Mutating a nanobody against a Lactobacillus helveticus mucin binding domain-containing protein

The target was a mucin binding domain-containing protein from Lactobacillus helveticus, possibly just one domain of it.

Target sequence: MAETSENPETETQEAVINFIDLDQNGKQLTSSGVLRGMPGESINDLYSSEIPLKVIKKAGYKVVFNNFDIPGVTQRFSNNKVMIQIFTIGLSKKDSTEGNN

Starting nanobody, numbered sequentially along the chain: QVQLQESGGGLVQAGGSLRLSCAVSGSISSLNMFDWYRQAPGKQRELVASLFPRGGTQYADSVKGRFTITRDNAKNTVYLQMNSLKPEDTAVYYCHALRYYRNSGGKPDHYWGQGTQVTVSS

Structure prediction before any mutation:
Amino acid sequence: MAETSENPETETQEAVINFIDLDQNGKQLTSSGVLRGMPGESINDLYSSEIPLKVIKKAGYKVVFNNFDIPGVTQRFSNNKVMIQIFTIGLSKKDSTEGNN
Amino acid sequence: QVQLQESGGGLVQAGGSLRLSCAVSGSISSLNMFDWYRQAPGKQRELVASLFPRGGTQYADSVKGRFTITRDNAKNTVYLQMNSLKPEDTAVYYCHALRYYRNSGGKPDHYWGQGTQVTVSS
Repeated sequence: MAETSENPETETQEAVINFIDLDQNGKQLTSSGVLRGMPGESINDLYSSEIPLKVIKKAGYKVVFNNFDIPGVTQRFSNNKVMIQIFTIGLSKKDSTEGNN
Repeated sequence: QVQLQESGGGLVQAGGSLRLSCAVSGSISSLNMFDWYRQAPGKQRELVASLFPRGGTQYADSVKGRFTITRDNAKNTVYLQMNSLKPEDTAVYYCHALRYYRNSGGKPDHYWGQGTQVTVSS
């Protein structure tokens, strides 16, 4: 069977990186929008979080976690067309009293 | 030490429901965020649901409206309620948690459970 005759656009994998305000119950500050790539390709080669993070940090936020750094989770486009990949960068304001430990 | 242990997996017919549990040893209040991931054979481990510190949630599009992540602090447990299950939901499901520190320059601590198998038959 000629599997290559399927719609080529459905062979790409989709991913999104969400920038989340942890002080506002996960409200989305911004996102990468839908990123598309072939399975196995590096997401970091297509999108740099550094640019939106520079703006967000100037607004007084600090990075609390970045799920590109999570052990056991790959930062590459998957081969699962059923599920869009979601990566999360969690942010909090530097002078927030909510984050005192 | 914090440890996570999943349970509640099993074999279920398409259209059925399961509730996964993630029991936390130690204090659940020391953990800031919880996720469920899943990994099907031959696939990469991918995010299914997240529960943020103040109760906000995030879901993969393929499970929105069908799955719900919750926590019960009194029971030291995080749940994934899975309704309207489909064969493509078949996977090993992993509980993941984060601990992060306000005054630390270090990276967050990550915790994983061992996984629980969910098999959805047609």

All structures and binding outcomes here were computed, and none was measured.

The first design carried G55N in the nanobody's CDR2, and as a result predicted affinity fell sharply. The backbone of G55 had hydrogen bonded to target N25, whereas the mutant could not be placed on the target with confidence. Glycine allows backbone angles that most residues resist, so this turn may have depended on it.

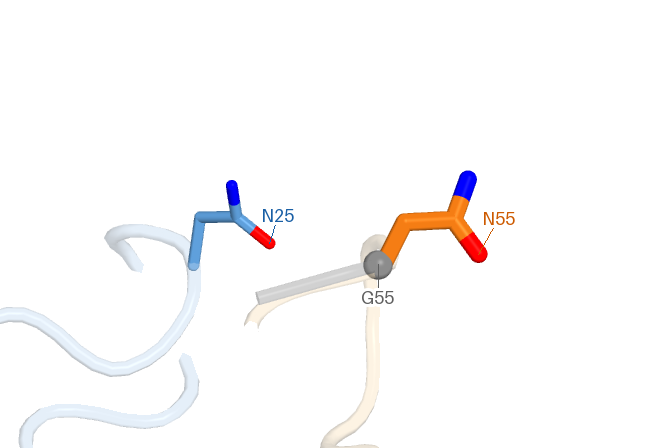
G55N laid onto the earlier pose beside target N25, with the old side chain gray, the new one orange and the target blue. In every panel, a dashed line is a polar contact in that particular model; the text goes by what most predictions agree on, which may be fewer bonds.

G56D, compared with the baseline (the best design so far), was predicted to reduce affinity greatly. This CDR2 glycine had also made a backbone hydrogen bond to target N25, and no reliable binding pose emerged without it. Aspartate adds bulk and charge, either of which might have disturbed the turn.

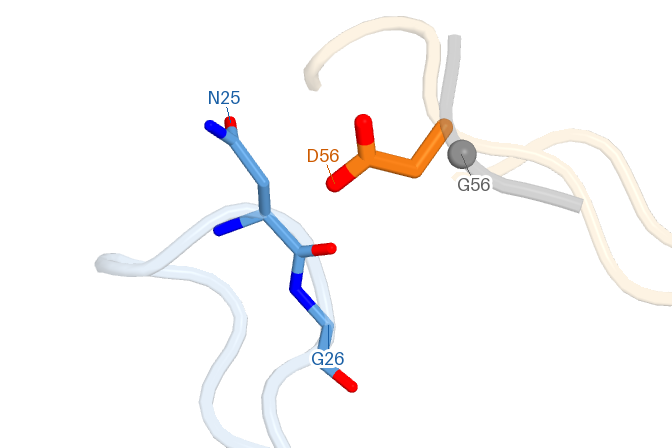
G56D with target N25 and G26.

Applied to CDR3, Y101T was predicted to be very detrimental to binding. The mutant had no dependable pose, although the tyrosine had made no consistent contact with the target. The contacts therefore offered no explanation, though an effect on loop shape was possible.

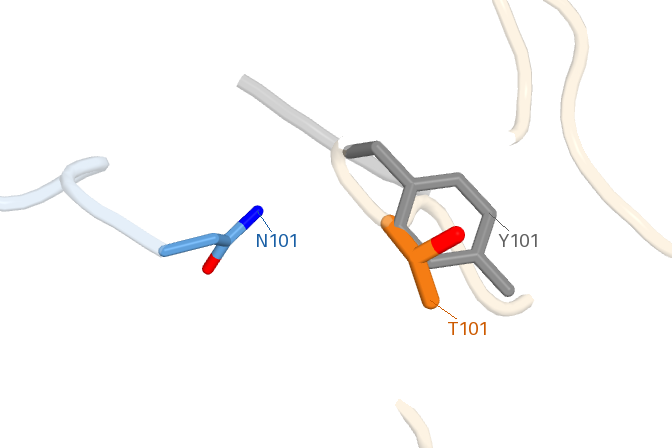
Y101T overlaid on the earlier pose, with target N101.

With Y59W in CDR2, predicted affinity increased. Tyrosine had only grazed target I86, and the larger tryptophan did the same, so no new contact accounted for the gain. Y59W was carried into the baseline.

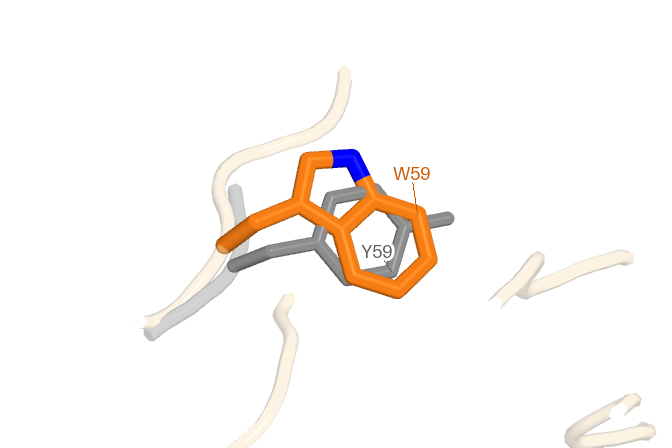
Y59W, with no target residue near enough to be drawn.

Y100N in CDR3 was predicted to enhance affinity greatly over that baseline. The tyrosine had packed against target V64 and F65, while asparagine only brushed target V63, V64 and E98, and the whole nanobody shifted. In the framework, Y37 gained packing against target I70, and the Q44 backbone gained hydrogen bonds to target N79 and N80. In CDR2, F52 left target G26, and R54 and G55 let go of target N25. The smaller, polar residue may have let the nanobody settle into a better overall fit. Y100N was kept alongside Y59W.

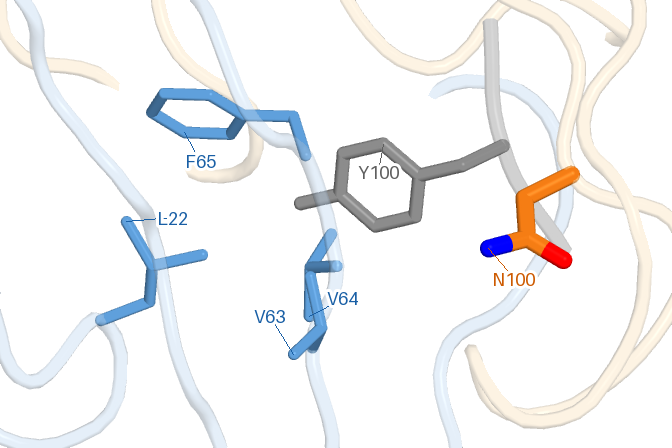
Y100N with target L22, V63, V64 and F65.

Applied to this baseline, P53T was predicted to be strongly detrimental. The CDR2 proline had packed against target F65, but threonine made only glancing contact with target L22. Nanobody Q58 lost a hydrogen bond to target N67 and gained one to the backbone of target I86, while nanobody N32 and M33 picked up packing against target V64 and N67, respectively. Proline probably supplied both a nonpolar surface and the stiffness to position the loop.

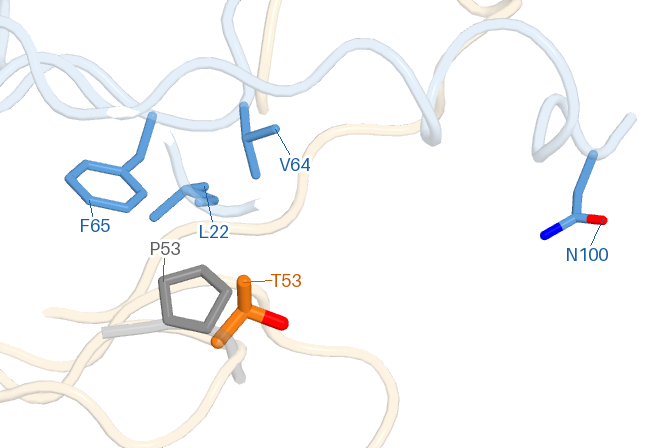
P53T with target L22, V64, F65 and N100.

As a result of Q58P in CDR2, computed affinity dropped steeply. The glutamine had hydrogen bonded to target N67 and T88, and the mutant found no convincing pose. Proline has no side chain group to make those bonds, and it may also have distorted the local backbone.

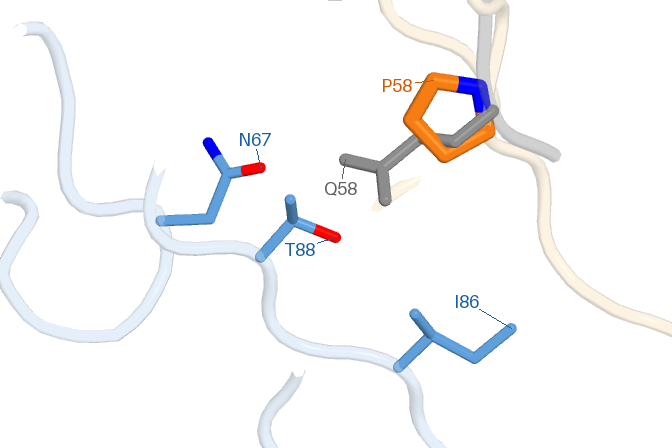
Q58P superimposed on the earlier pose, with target N67, I86 and T88.

H110N in CDR3 was predicted to reduce affinity relative to the baseline. Histidine had rested against target I70 and P71, whereas asparagine reached only P71. Nanobody Y101 gained packing against target V63, but that apparently did not compensate. The flat ring likely covered this nonpolar target loop better than a small amide could.

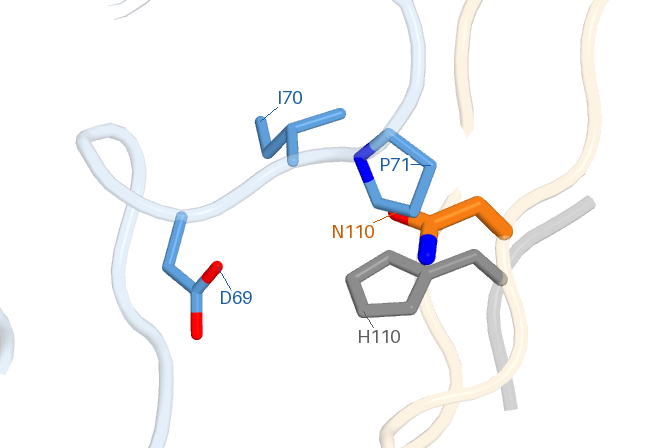
H110N with target D69, I70 and P71.

M33L in CDR1 was predicted to be roughly neutral for binding. Leucine packed against target F65 just as methionine had, suggesting that either medium-sized hydrophobic side chain could serve. A salt bridge between nanobody R54 and target D23 disappeared without an evident net cost. The baseline kept M33.

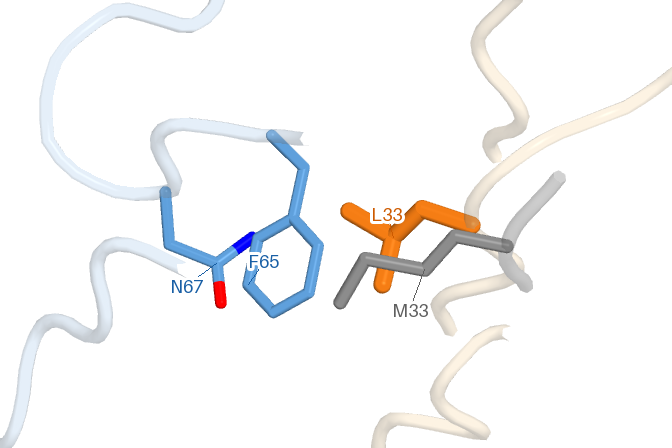
M33L with target F65 and N67.

Following F52M in CDR2, modelled affinity decreased greatly. Phenylalanine had packed against target I20, F65 and T88, and with methionine the pose became uncertain. Methionine is hydrophobic too, but its slender, flexible chain probably could not bridge those residues as a broad, rigid ring did.

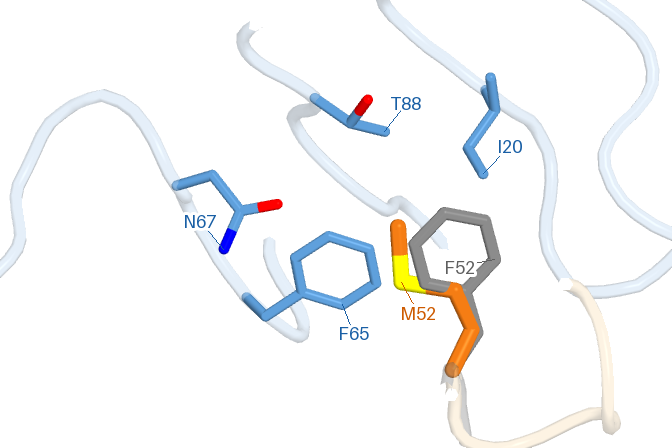
F52M laid over the earlier pose, with target I20, F65, N67 and T88.

Q58I, compared with the baseline, was predicted to weaken binding considerably. Isoleucine packed against target T88 but could not replace glutamine's hydrogen bonds to target N67 and T88. Elsewhere, nanobody F52 gained contact with target L22, and nanobody E46 lost contact with target N80. Together with Q58P, this suggested that the site called for a polar side chain.

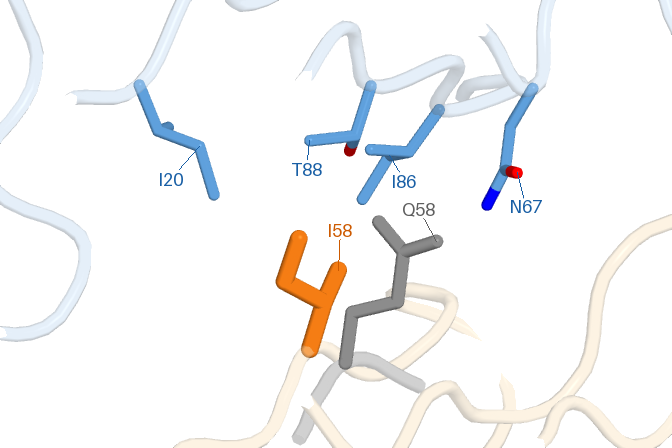
Q58I with target I20, N67, I86 and T88.

Applied to CDR3, Y101L was predicted to be about neutral. Neither tyrosine nor leucine held a lasting contact with the target. An aromatic ring thus seemed dispensable here, though the contacts did not show why leucine was tolerated when threonine was not. The baseline was unchanged.

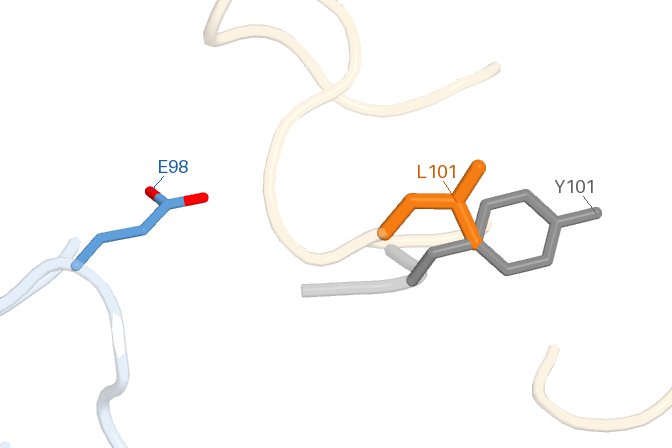
Y101L with target E98.

As a result of R54N in CDR2, predicted affinity fell a long way. In the baseline, arginine had formed a salt bridge with target D23 and a hydrogen bond to target S92, and the mutant gave no trustworthy pose. Asparagine is shorter and uncharged, so reach or charge may have mattered. Since M33L had shed the same salt bridge harmlessly, that bond alone was unlikely to be the explanation.

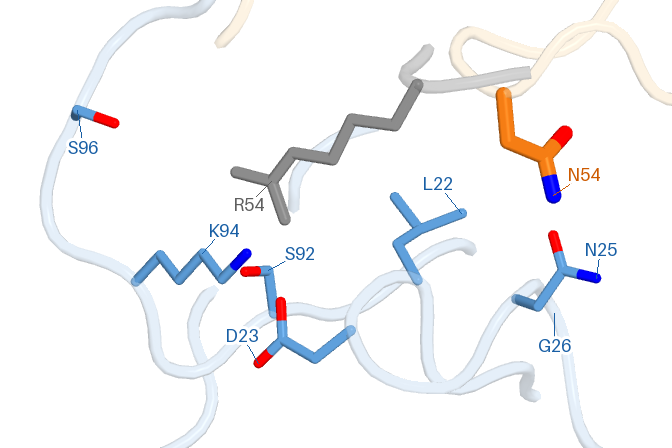
R54N with target L22, D23, N25, G26, S92, K94 and S96.

P53R was predicted to reduce affinity sharply against the baseline. Arginine traded proline's packing on target F65 for a hydrogen bond to target N101, at the end of the chain. As with P53T, nanobody M33 gained contact with target N67 while nanobody Q58 lost its hydrogen bond to it. That repetition supported the idea that proline helped hold CDR2 in place.

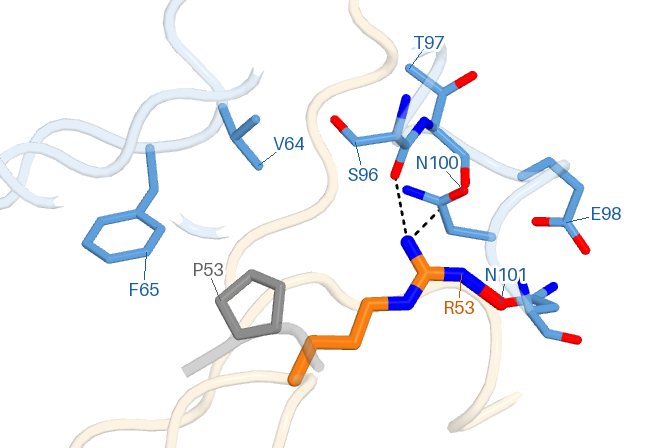
P53R with target V64, F65, S96, T97, E98, N100 and N101.

Y101H in CDR3 was predicted to be beneficial for binding. Like tyrosine, histidine had no persistent contact with the target, which left the gain unexplained. Of the residues tried here, only the poorly tolerated threonine branches next to the backbone, which hinted at an influence on loop conformation. Y101H joined Y59W and Y100N in the baseline.

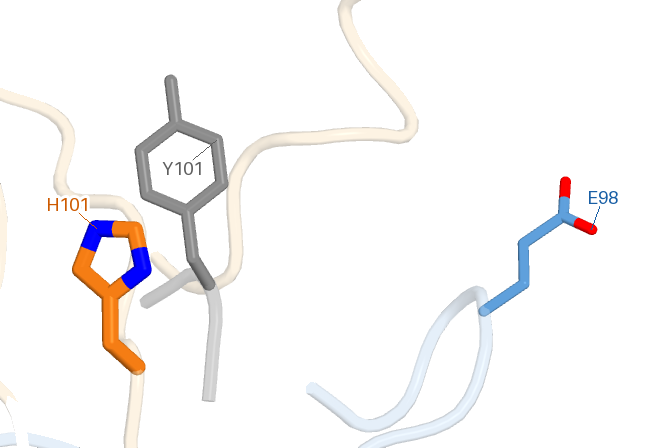
Y101H with target E98.

With S50T in CDR2, computed affinity decreased sharply. Serine had only skimmed target N67, yet the mutant could not be positioned with any confidence. That faint contact explained little, though the added methyl group may have crowded a tight spot.

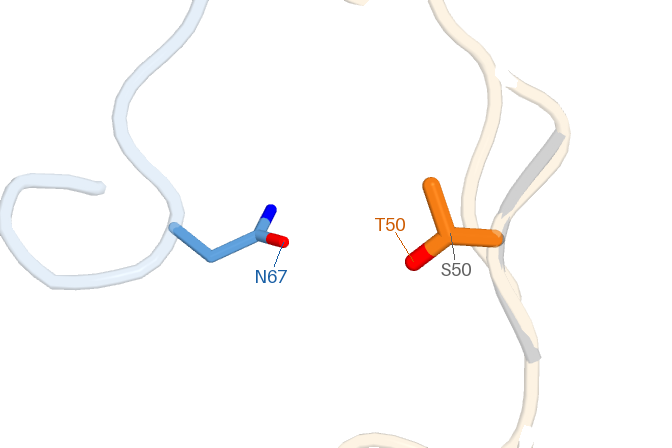
S50T placed on the earlier pose, with target N67.

Q58T, compared with the baseline, was predicted to reduce affinity greatly. In place of glutamine's hydrogen bonds to target N67 and T88, there was no well-defined pose. Threonine can hydrogen bond but is shorter and branched. Taken with the proline and isoleucine results, this suggested that glutamine's reach mattered as well as its polarity.

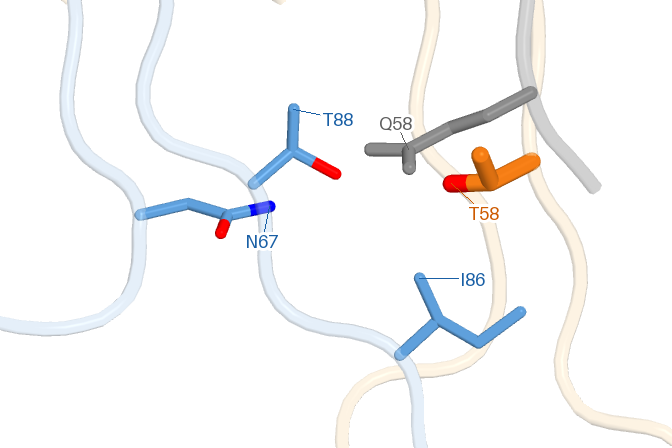
Q58T with target N67, I86 and T88.

Applied to the nanobody's CDR3, N100L was predicted to be highly detrimental. In this baseline the asparagine hydrogen bonded to the backbone of target V64, while leucine merely packed against that residue. The pose shifted, and the nanobody lost the Y37 packing on target I70, the Q44 backbone bond to target N80 and the Q58 bond to target N67. In exchange, its F52 touched target G26 and its R54 bonded to target S92. This partly reversed the changes seen with Y100N, and because leucine is close to asparagine in size, the amide probably mattered beyond simply being smaller than tyrosine.

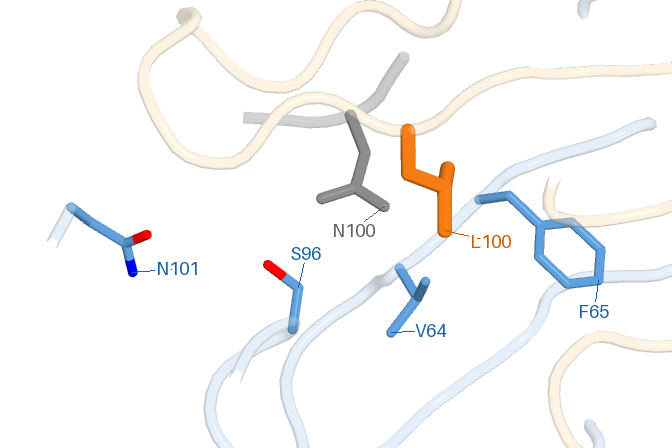
Nanobody N100L with target V64, F65, S96 and N101.

As a result of D35Y in CDR1, predicted affinity dropped heavily. Aspartate had been in only marginal contact with target N67 and I70, whereas tyrosine packed against both and hydrogen bonded to N67. However, nanobody F52 lost target T88, P53 lost target L22, and Q58 lost its bond to target N67. The bulky ring seemed to win its own contacts by displacing those of CDR2.

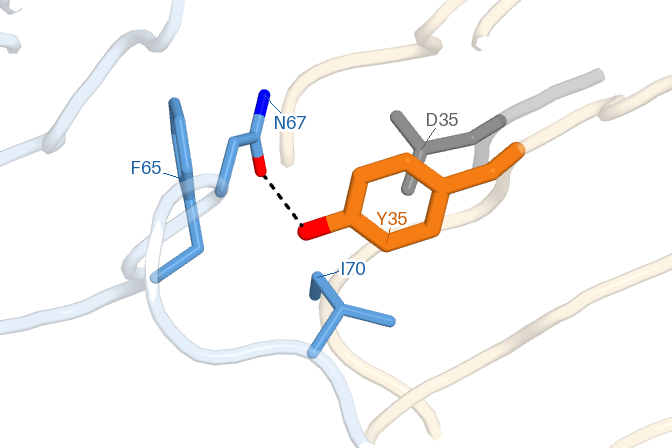
D35Y with target F65, N67 and I70.

The best design overall was Y59W + Y100N + Y101H, which had a confidently modelled interface and was predicted to bind far better than the starting nanobody.

Final sequence: QVQLQESGGGLVQAGGSLRLSCAVSGSISSLNMFDWYRQAPGKQRELVASLFPRGGTQWADSVKGRFTITRDNAKNTVYLQMNSLKPEDTAVYYCHALRNHRNSGGKPDHYWGQGTQVTVSS

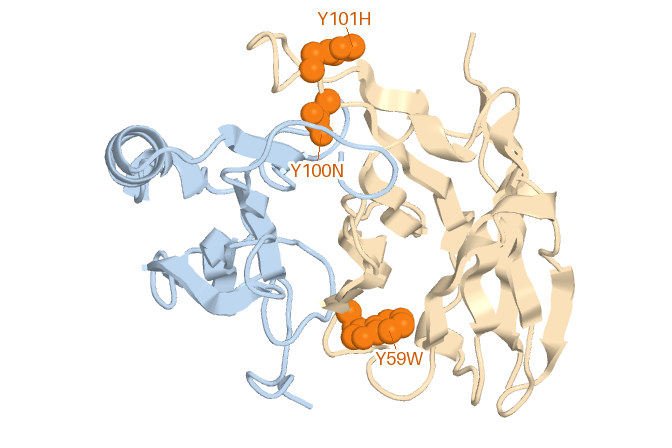
The final complex, with the target pale blue, the nanobody pale orange and the side chains that differ from the start as orange spheres.

Overall, the predictions favored nonpolar cover for two parts of this target. Around target F65, that came from nanobody M33, F52, P53 and L98, with a preference for the aromatic ring at 52 and proline at 53, while leucine also served at 33. Target I70, P71 and V73 were covered by the rings of nanobody Y37, H96, H110 and W112, of which only H110 was tested. Framework residues G42, K43, Q44 and E46 added largely polar contacts around the target loop containing N79 and N80, but were never varied.

The favored polar side chains on the nanobody were glutamine at 58, reaching target N67 and T88, and asparagine at 100, bonding to the backbone of target V64. Arginine was preferred over asparagine at 54, although its partners varied, and in the final model it lay against target N100 and close to the like charge of target K94. Tryptophan at nanobody position 59 and histidine at 101 helped for reasons the contacts did not reveal.

The predictions argued against extra bulk at nanobody positions 35 and 50, a hydrophobic residue at 100 and threonine at 101. They also favored keeping G55 and G56, though these were tested only before the pose shifted. Above all, they disfavored mutations that bought a new local contact at the expense of the Q58 hydrogen bond to target N67 and the CDR2 packing around it.